Designing an antibody Fv against a dinitrogenase iron-molybdenum cofactor biosynthesis protein

The target, from a Clostridiaceae bacterium: MKIAITTSGPSLEDELDKRFGRAETILVYDTDTHFVEVINNAAGAPSGGAGIAAAQRLVDRDVAAVITGQVGPNALRVLEAAGIRLVQGFPGSAKSNLDAFKAGNMGDLQQFVPLHSVK

The starting heavy chain (HC) and light chain (LC), each numbered sequentially: VH: EVKLVESGGGLVKPGGSLKLSCAASGFSISNYRMSWVRQTADKRLEWVASIFNTRYKTYSGSVKGRFTISRDIARNILYLQMSSLRSEDTAMYYCARRPQGGIETGHWGQGTLVTVSS VL: DVVVTQTPLSLPVSLGDQASISCRSSEVHLSLIKRNFLEWYLQKPGQSPKLLIYKASRRAPGVPDRFSGSGSGTDFTLKISRVEAEDLGVYYCFDQLSTDKKFGGGTKLEIK

Every structure and every effect on binding described here comes from computation, not experiment.

1. Do HC Q100Y and LC F37W leave predicted binding better or worse than in the starting design? Worse. HC Gln100 rests against target Gly83, and LC Phe37 against target Val59, Val78, Ala81 and Ala82. With both enlarged, no reliable complex emerges. Crowding is plausible, but either mutation could be responsible.

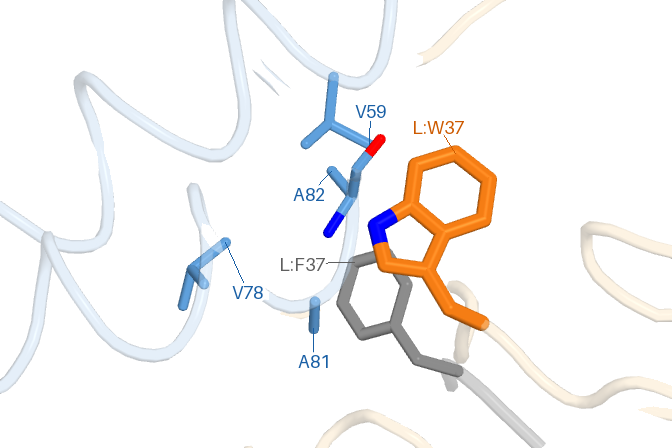
LC F37W beside target Val59, Val78, Ala81 and Ala82, with the old side chain gray, the new one orange and target residues blue. Only one of the repeated predictions is pictured each time, with dashes for its possible hydrogen bonds; the text goes by what most predictions agree on, which may be fewer bonds.

2. What is your verdict on LC L30G: tighter, looser or the same? About the same, as modelled. Neither leucine nor glycine at this CDR-L1 position keeps a lasting hold on the target, although HC Arg55 loses a hydrogen bond to target Gln110. The starting sequence remains the working design.

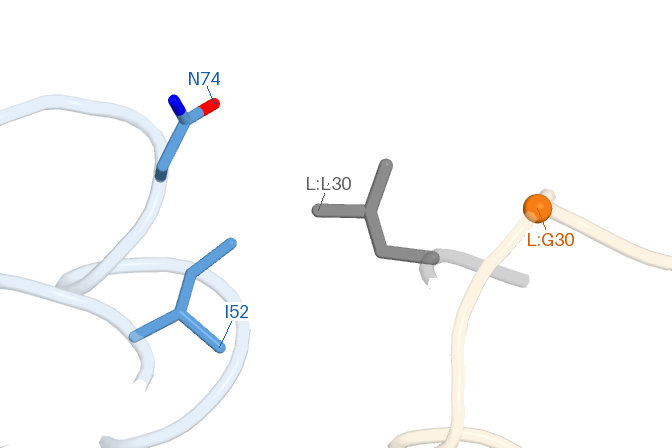
LC L30G with target Ile52 and Asn74.

3. Is HC G101N favourable or unfavourable for predicted binding? Strongly favourable. In CDR-H3, glycine only grazes the target. Asparagine hydrogen-bonds to the backbone of target Val59 and Val63, nestles against Val59, Asp62, Ala82 and Ile84, and pairs its own backbone with that of Ala82. Its short amide seems well suited to backbone groups exposed where target helices end. Although LC Glu27 loses its salt bridge to target Arg77, this variant becomes the working design.

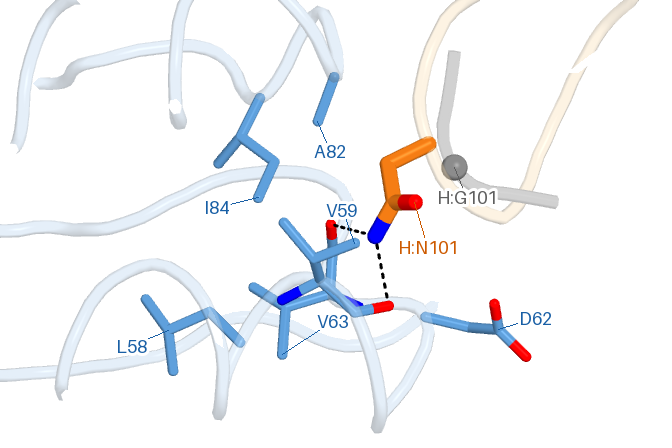
HC G101N among target Leu58, Val59, Asp62, Val63, Ala82 and Ile84.

4. Should we expect better or worse binding from HC N31I with LC K55S? Worse. Isoleucine cannot reproduce the hydrogen bond from HC Asn31 to target Arg85. Serine gives up both LC Lys55's salt bridge to target Asp62 and its hydrogen bond to the Val59 backbone. Either loss could matter, and we keep neither mutation.

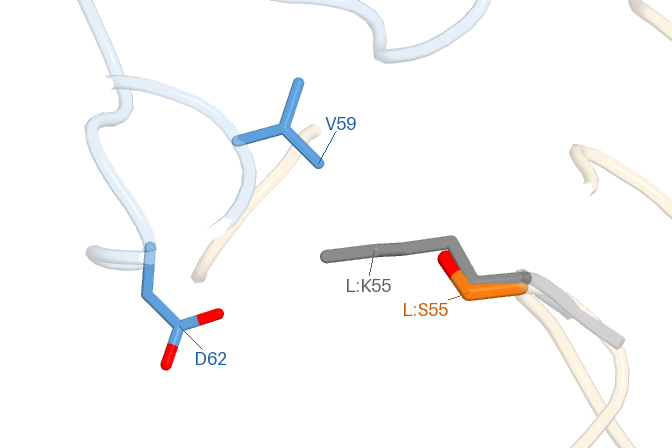
LC K55S with target Val59 and Asp62.

5. Is the modelled binding tighter, looser or unchanged with HC I103V and LC F37L? Looser. The shorter valine loses HC Ile103's contact with target Ala64. LC Leu37 still reaches target Ala81 and Ala82, but no longer Val59 or Val78. Both trims remove nonpolar contact, which probably explains the decline.

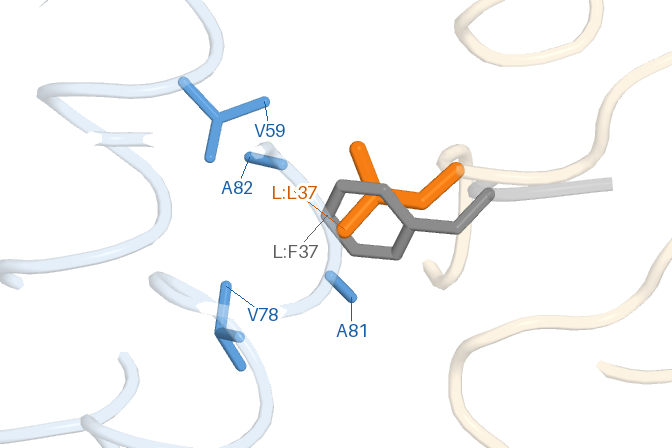
LC F37L with target Val59, Val78, Ala81 and Ala82.

6. Would you call LC I33F with LC F37Y favourable or unfavourable? Strongly unfavourable, by prediction. LC Ile33 leans on target Val78, part of the hydrophobic patch that LC Phe37 covers. The variant has no dependable placement on the target. Extra bulk or a buried hydroxyl might be the trouble, but we cannot separate them.

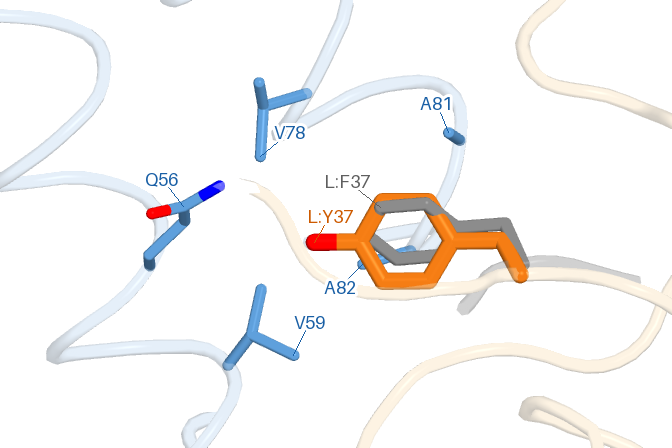
LC F37Y near target Gln56, Val59, Val78, Ala81 and Ala82.

7. Do HC R33Y and HC K57L make predicted binding better or worse? Better. HC Arg33 forms a salt bridge with target Glu80 and hydrogen-bonds to the Glu80 and Ala81 backbone. Tyrosine lies against Glu80 and hydrogen-bonds to it, suggesting that a charge is unnecessary here. HC position 57 makes no lasting contact as either residue, while HC Gln100 shifts its hydrogen bond from target Ala64 to Gly83. The credit cannot be divided, and both mutations enter the working design.

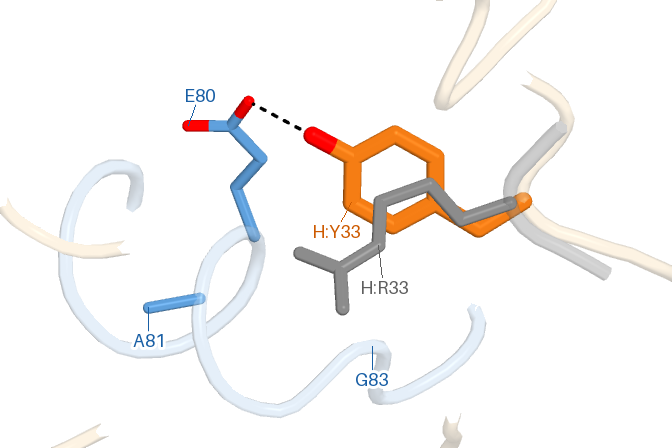
HC R33Y with target Glu80, Ala81 and Gly83.

8. How about HC N53S with HC T58S: tighter, looser or the same? Looser, in the prediction. In CDR-H2, Asn53 touches target Asp108 and Phe112, whereas the smaller serine reaches only Asp108. HC position 58 merely brushes target Glu80 either way. HC Phe52 also loses touch with target Leu79 and Glu80, and HC Tyr33 loses its Glu80 hydrogen bond, so the cost may spread to neighbours.

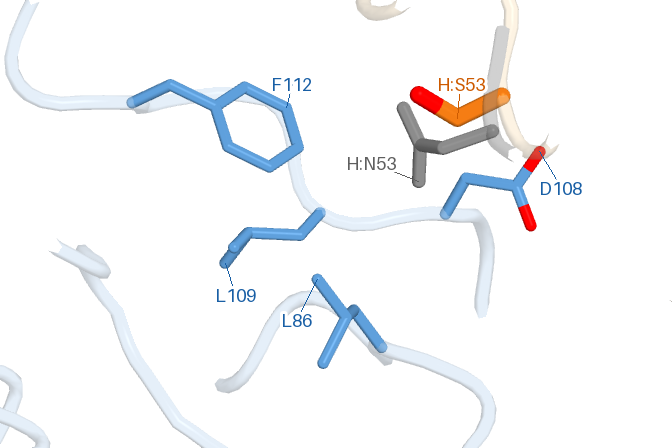
HC N53S with target Leu86, Asp108, Leu109 and Phe112.

9. Is HC G102R computed to favour or disfavour binding? It disfavours it heavily. Glycine skims target Asp62 and Ala64, and arginine finds no stable partner despite the nearby acid. Next door, HC Asn101 loses its hydrogen bonds to target Val59 and Ala82. The loop probably needs glycine's small size or flexibility to seat that asparagine.

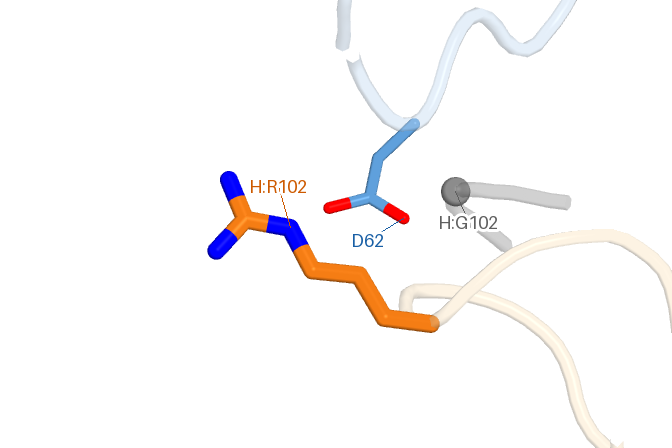
HC G102R near target Asp62.

10. With HC F52R and HC N101F, is expected binding better or worse than in the working design? Far worse. HC Phe52 sits against target Leu76, Leu79, Glu80, Gly83, Ile84 and Leu86, a largely nonpolar surface ill suited to a charge. Phenylalanine at HC position 101 lacks the amide that bonds to the target backbone. No trustworthy complex results, and either change could account for that.

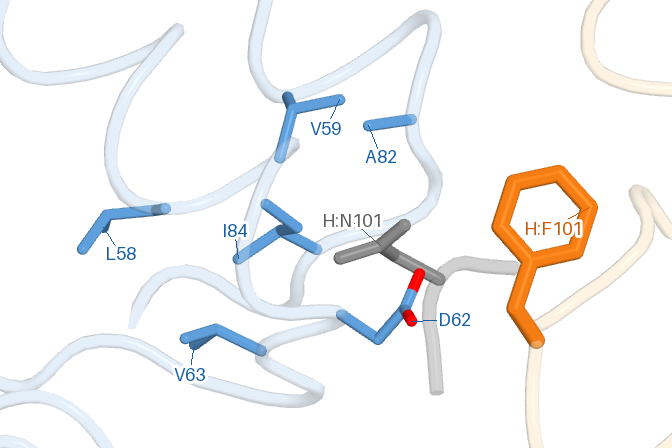
HC N101F with target Leu58, Val59, Asp62, Val63, Ala82 and Ile84.

11. Do HC S30R and LC H29Y tighten predicted binding, loosen it or leave it alone? It stays about the same. HC position 30 hardly meets target Asp108 as serine or arginine. LC His29 only brushes target Arg77, while tyrosine leans on it and adds a hydrogen bond. The new contacts bring no evident gain, so we carry neither mutation forward.

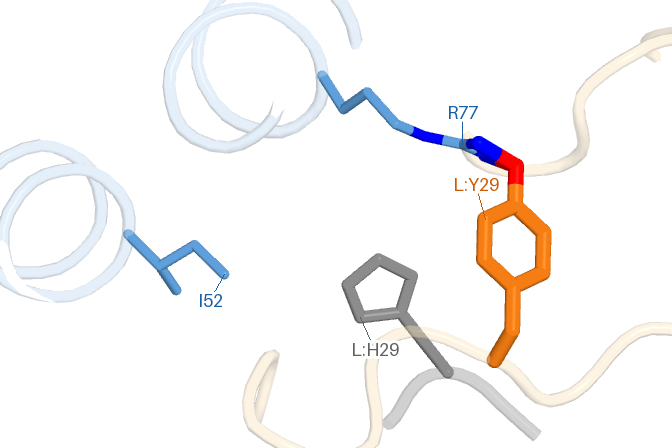
LC H29Y with target Ile52 and Arg77.

12. Are LC I33M and LC L97Y favourable or unfavourable in the model? Very unfavourable. LC Ile33 fits against target Ile52 and Val78. LC Leu97 touches target Ala81 and hydrogen-bonds through its backbone to Arg77. With a flexible methionine and a bulky tyrosine, the binder's position becomes uncertain, perhaps because these helical surfaces suit compact, branched side chains.

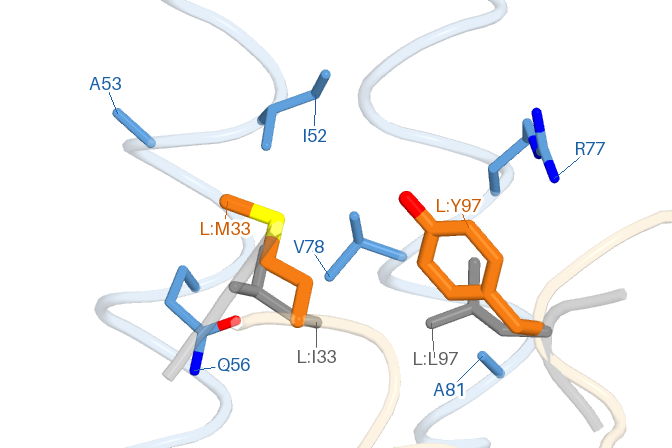
LC I33M and LC L97Y, laid onto the earlier design's pose, with target Ile52, Ala53, Gln56, Arg77, Val78 and Ala81.

13. Is predicted binding better or worse after HC N31D with LC F37L? Worse. Aspartate might seem a natural partner for target Arg85, yet it loses asparagine's hydrogen bond and makes no lasting contact. LC Leu37 again falls short of target Val59. Both variants carrying this leucine decline, which points to the ring's value without proving it.

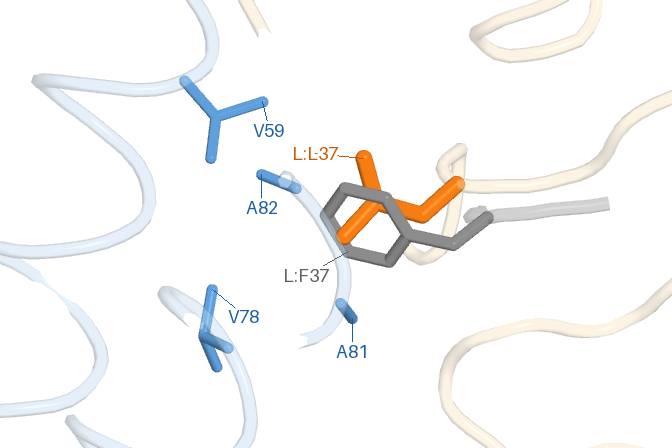
LC F37L beside target Val59, Val78, Ala81 and Ala82.

14. What do you expect from HC N101F with LC Q96P: tighter, looser or the same? Much looser, as computed. Phenylalanine gives up HC Asn101's hydrogen bonds to target Val59, Val63 and Ala82, instead touching Ala64 and bonding backbone to backbone with Gly83. LC position 96 contacts target Ala81 as either residue, but the whole binder shifts. Losing the asparagine anchor is a likely cause, though proline may contribute.

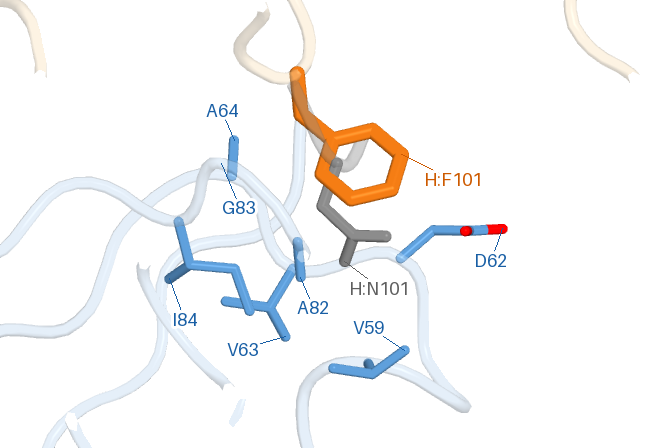
HC N101F with target Val59, Asp62, Val63, Ala64, Ala82, Gly83 and Ile84.

15. Are LC R35V and LC T99L favourable or unfavourable for predicted binding? Favourable. LC Arg35 forms a salt bridge with target Asp60. Valine instead settles against target Gln56 and Val59, and its backbone hydrogen-bonds to Gln56. LC position 99 only grazes target Arg77 before and after. A close fit to the helix may outweigh the salt bridge, although valine is not tested alone. Both mutations join the working design.

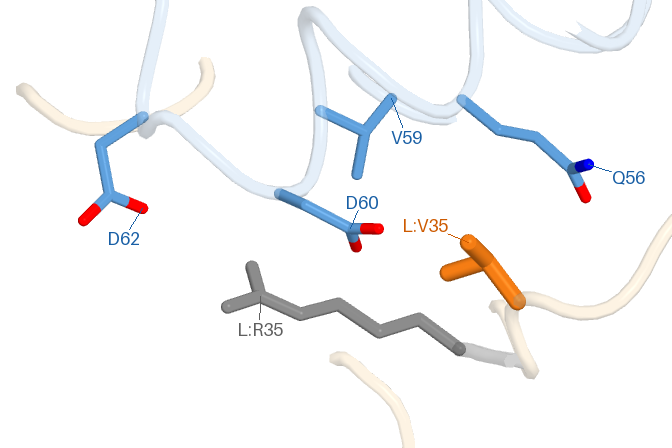
LC R35V with target Gln56, Val59, Asp60 and Asp62.

This last variant is the best overall, carrying HC R33Y, K57L and G101N with LC R35V and T99L. Its modelled interface is confident, and its predicted binding is far better than at the start.

The final design: VH: EVKLVESGGGLVKPGGSLKLSCAASGFSISNYYMSWVRQTADKRLEWVASIFNTRYLTYSGSVKGRFTISRDIARNILYLQMSSLRSEDTAMYYCARRPQNGIETGHWGQGTLVTVSS VL: DVVVTQTPLSLPVSLGDQASISCRSSEVHLSLIKVNFLEWYLQKPGQSPKLLIYKASRRAPGVPDRFSGSGSGTDFTLKISRVEAEDLGVYYCFDQLSLDKKFGGGTKLEIK

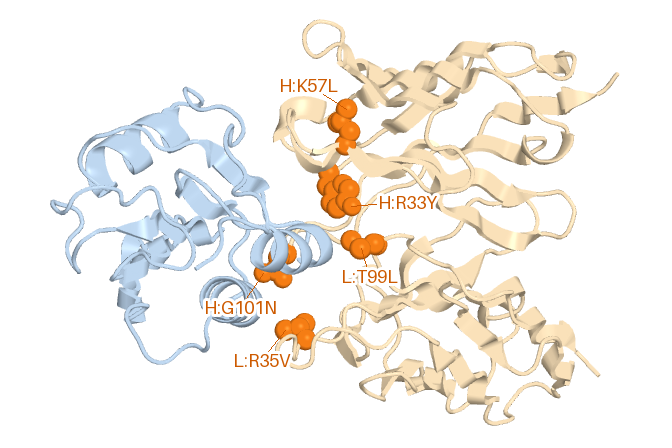
The final complex, with the target pale blue, the binder pale orange and side chains that differ from the start as orange spheres.

So what does this target want? The predictions most clearly favour asparagine at HC position 101, bonding to the target backbone at Val59 and Val63, with glycine beside it at HC position 102. Evidence elsewhere comes from paired mutations and is less certain. It favours phenylalanine at HC position 52 and LC position 37 for the hydrophobic patches, and branched nonpolar side chains at LC positions 33, 35 and 97 and HC position 103. Among polar partners, it favours HC Tyr33 at target Glu80, HC Asn31 at target Arg85, and HC Asn53 near target Asp108 and Phe112.

The predictions argue against resizing side chains that already fit, disturbing the CDR-H3 anchor, or adding a charge merely because an opposite charge lies nearby.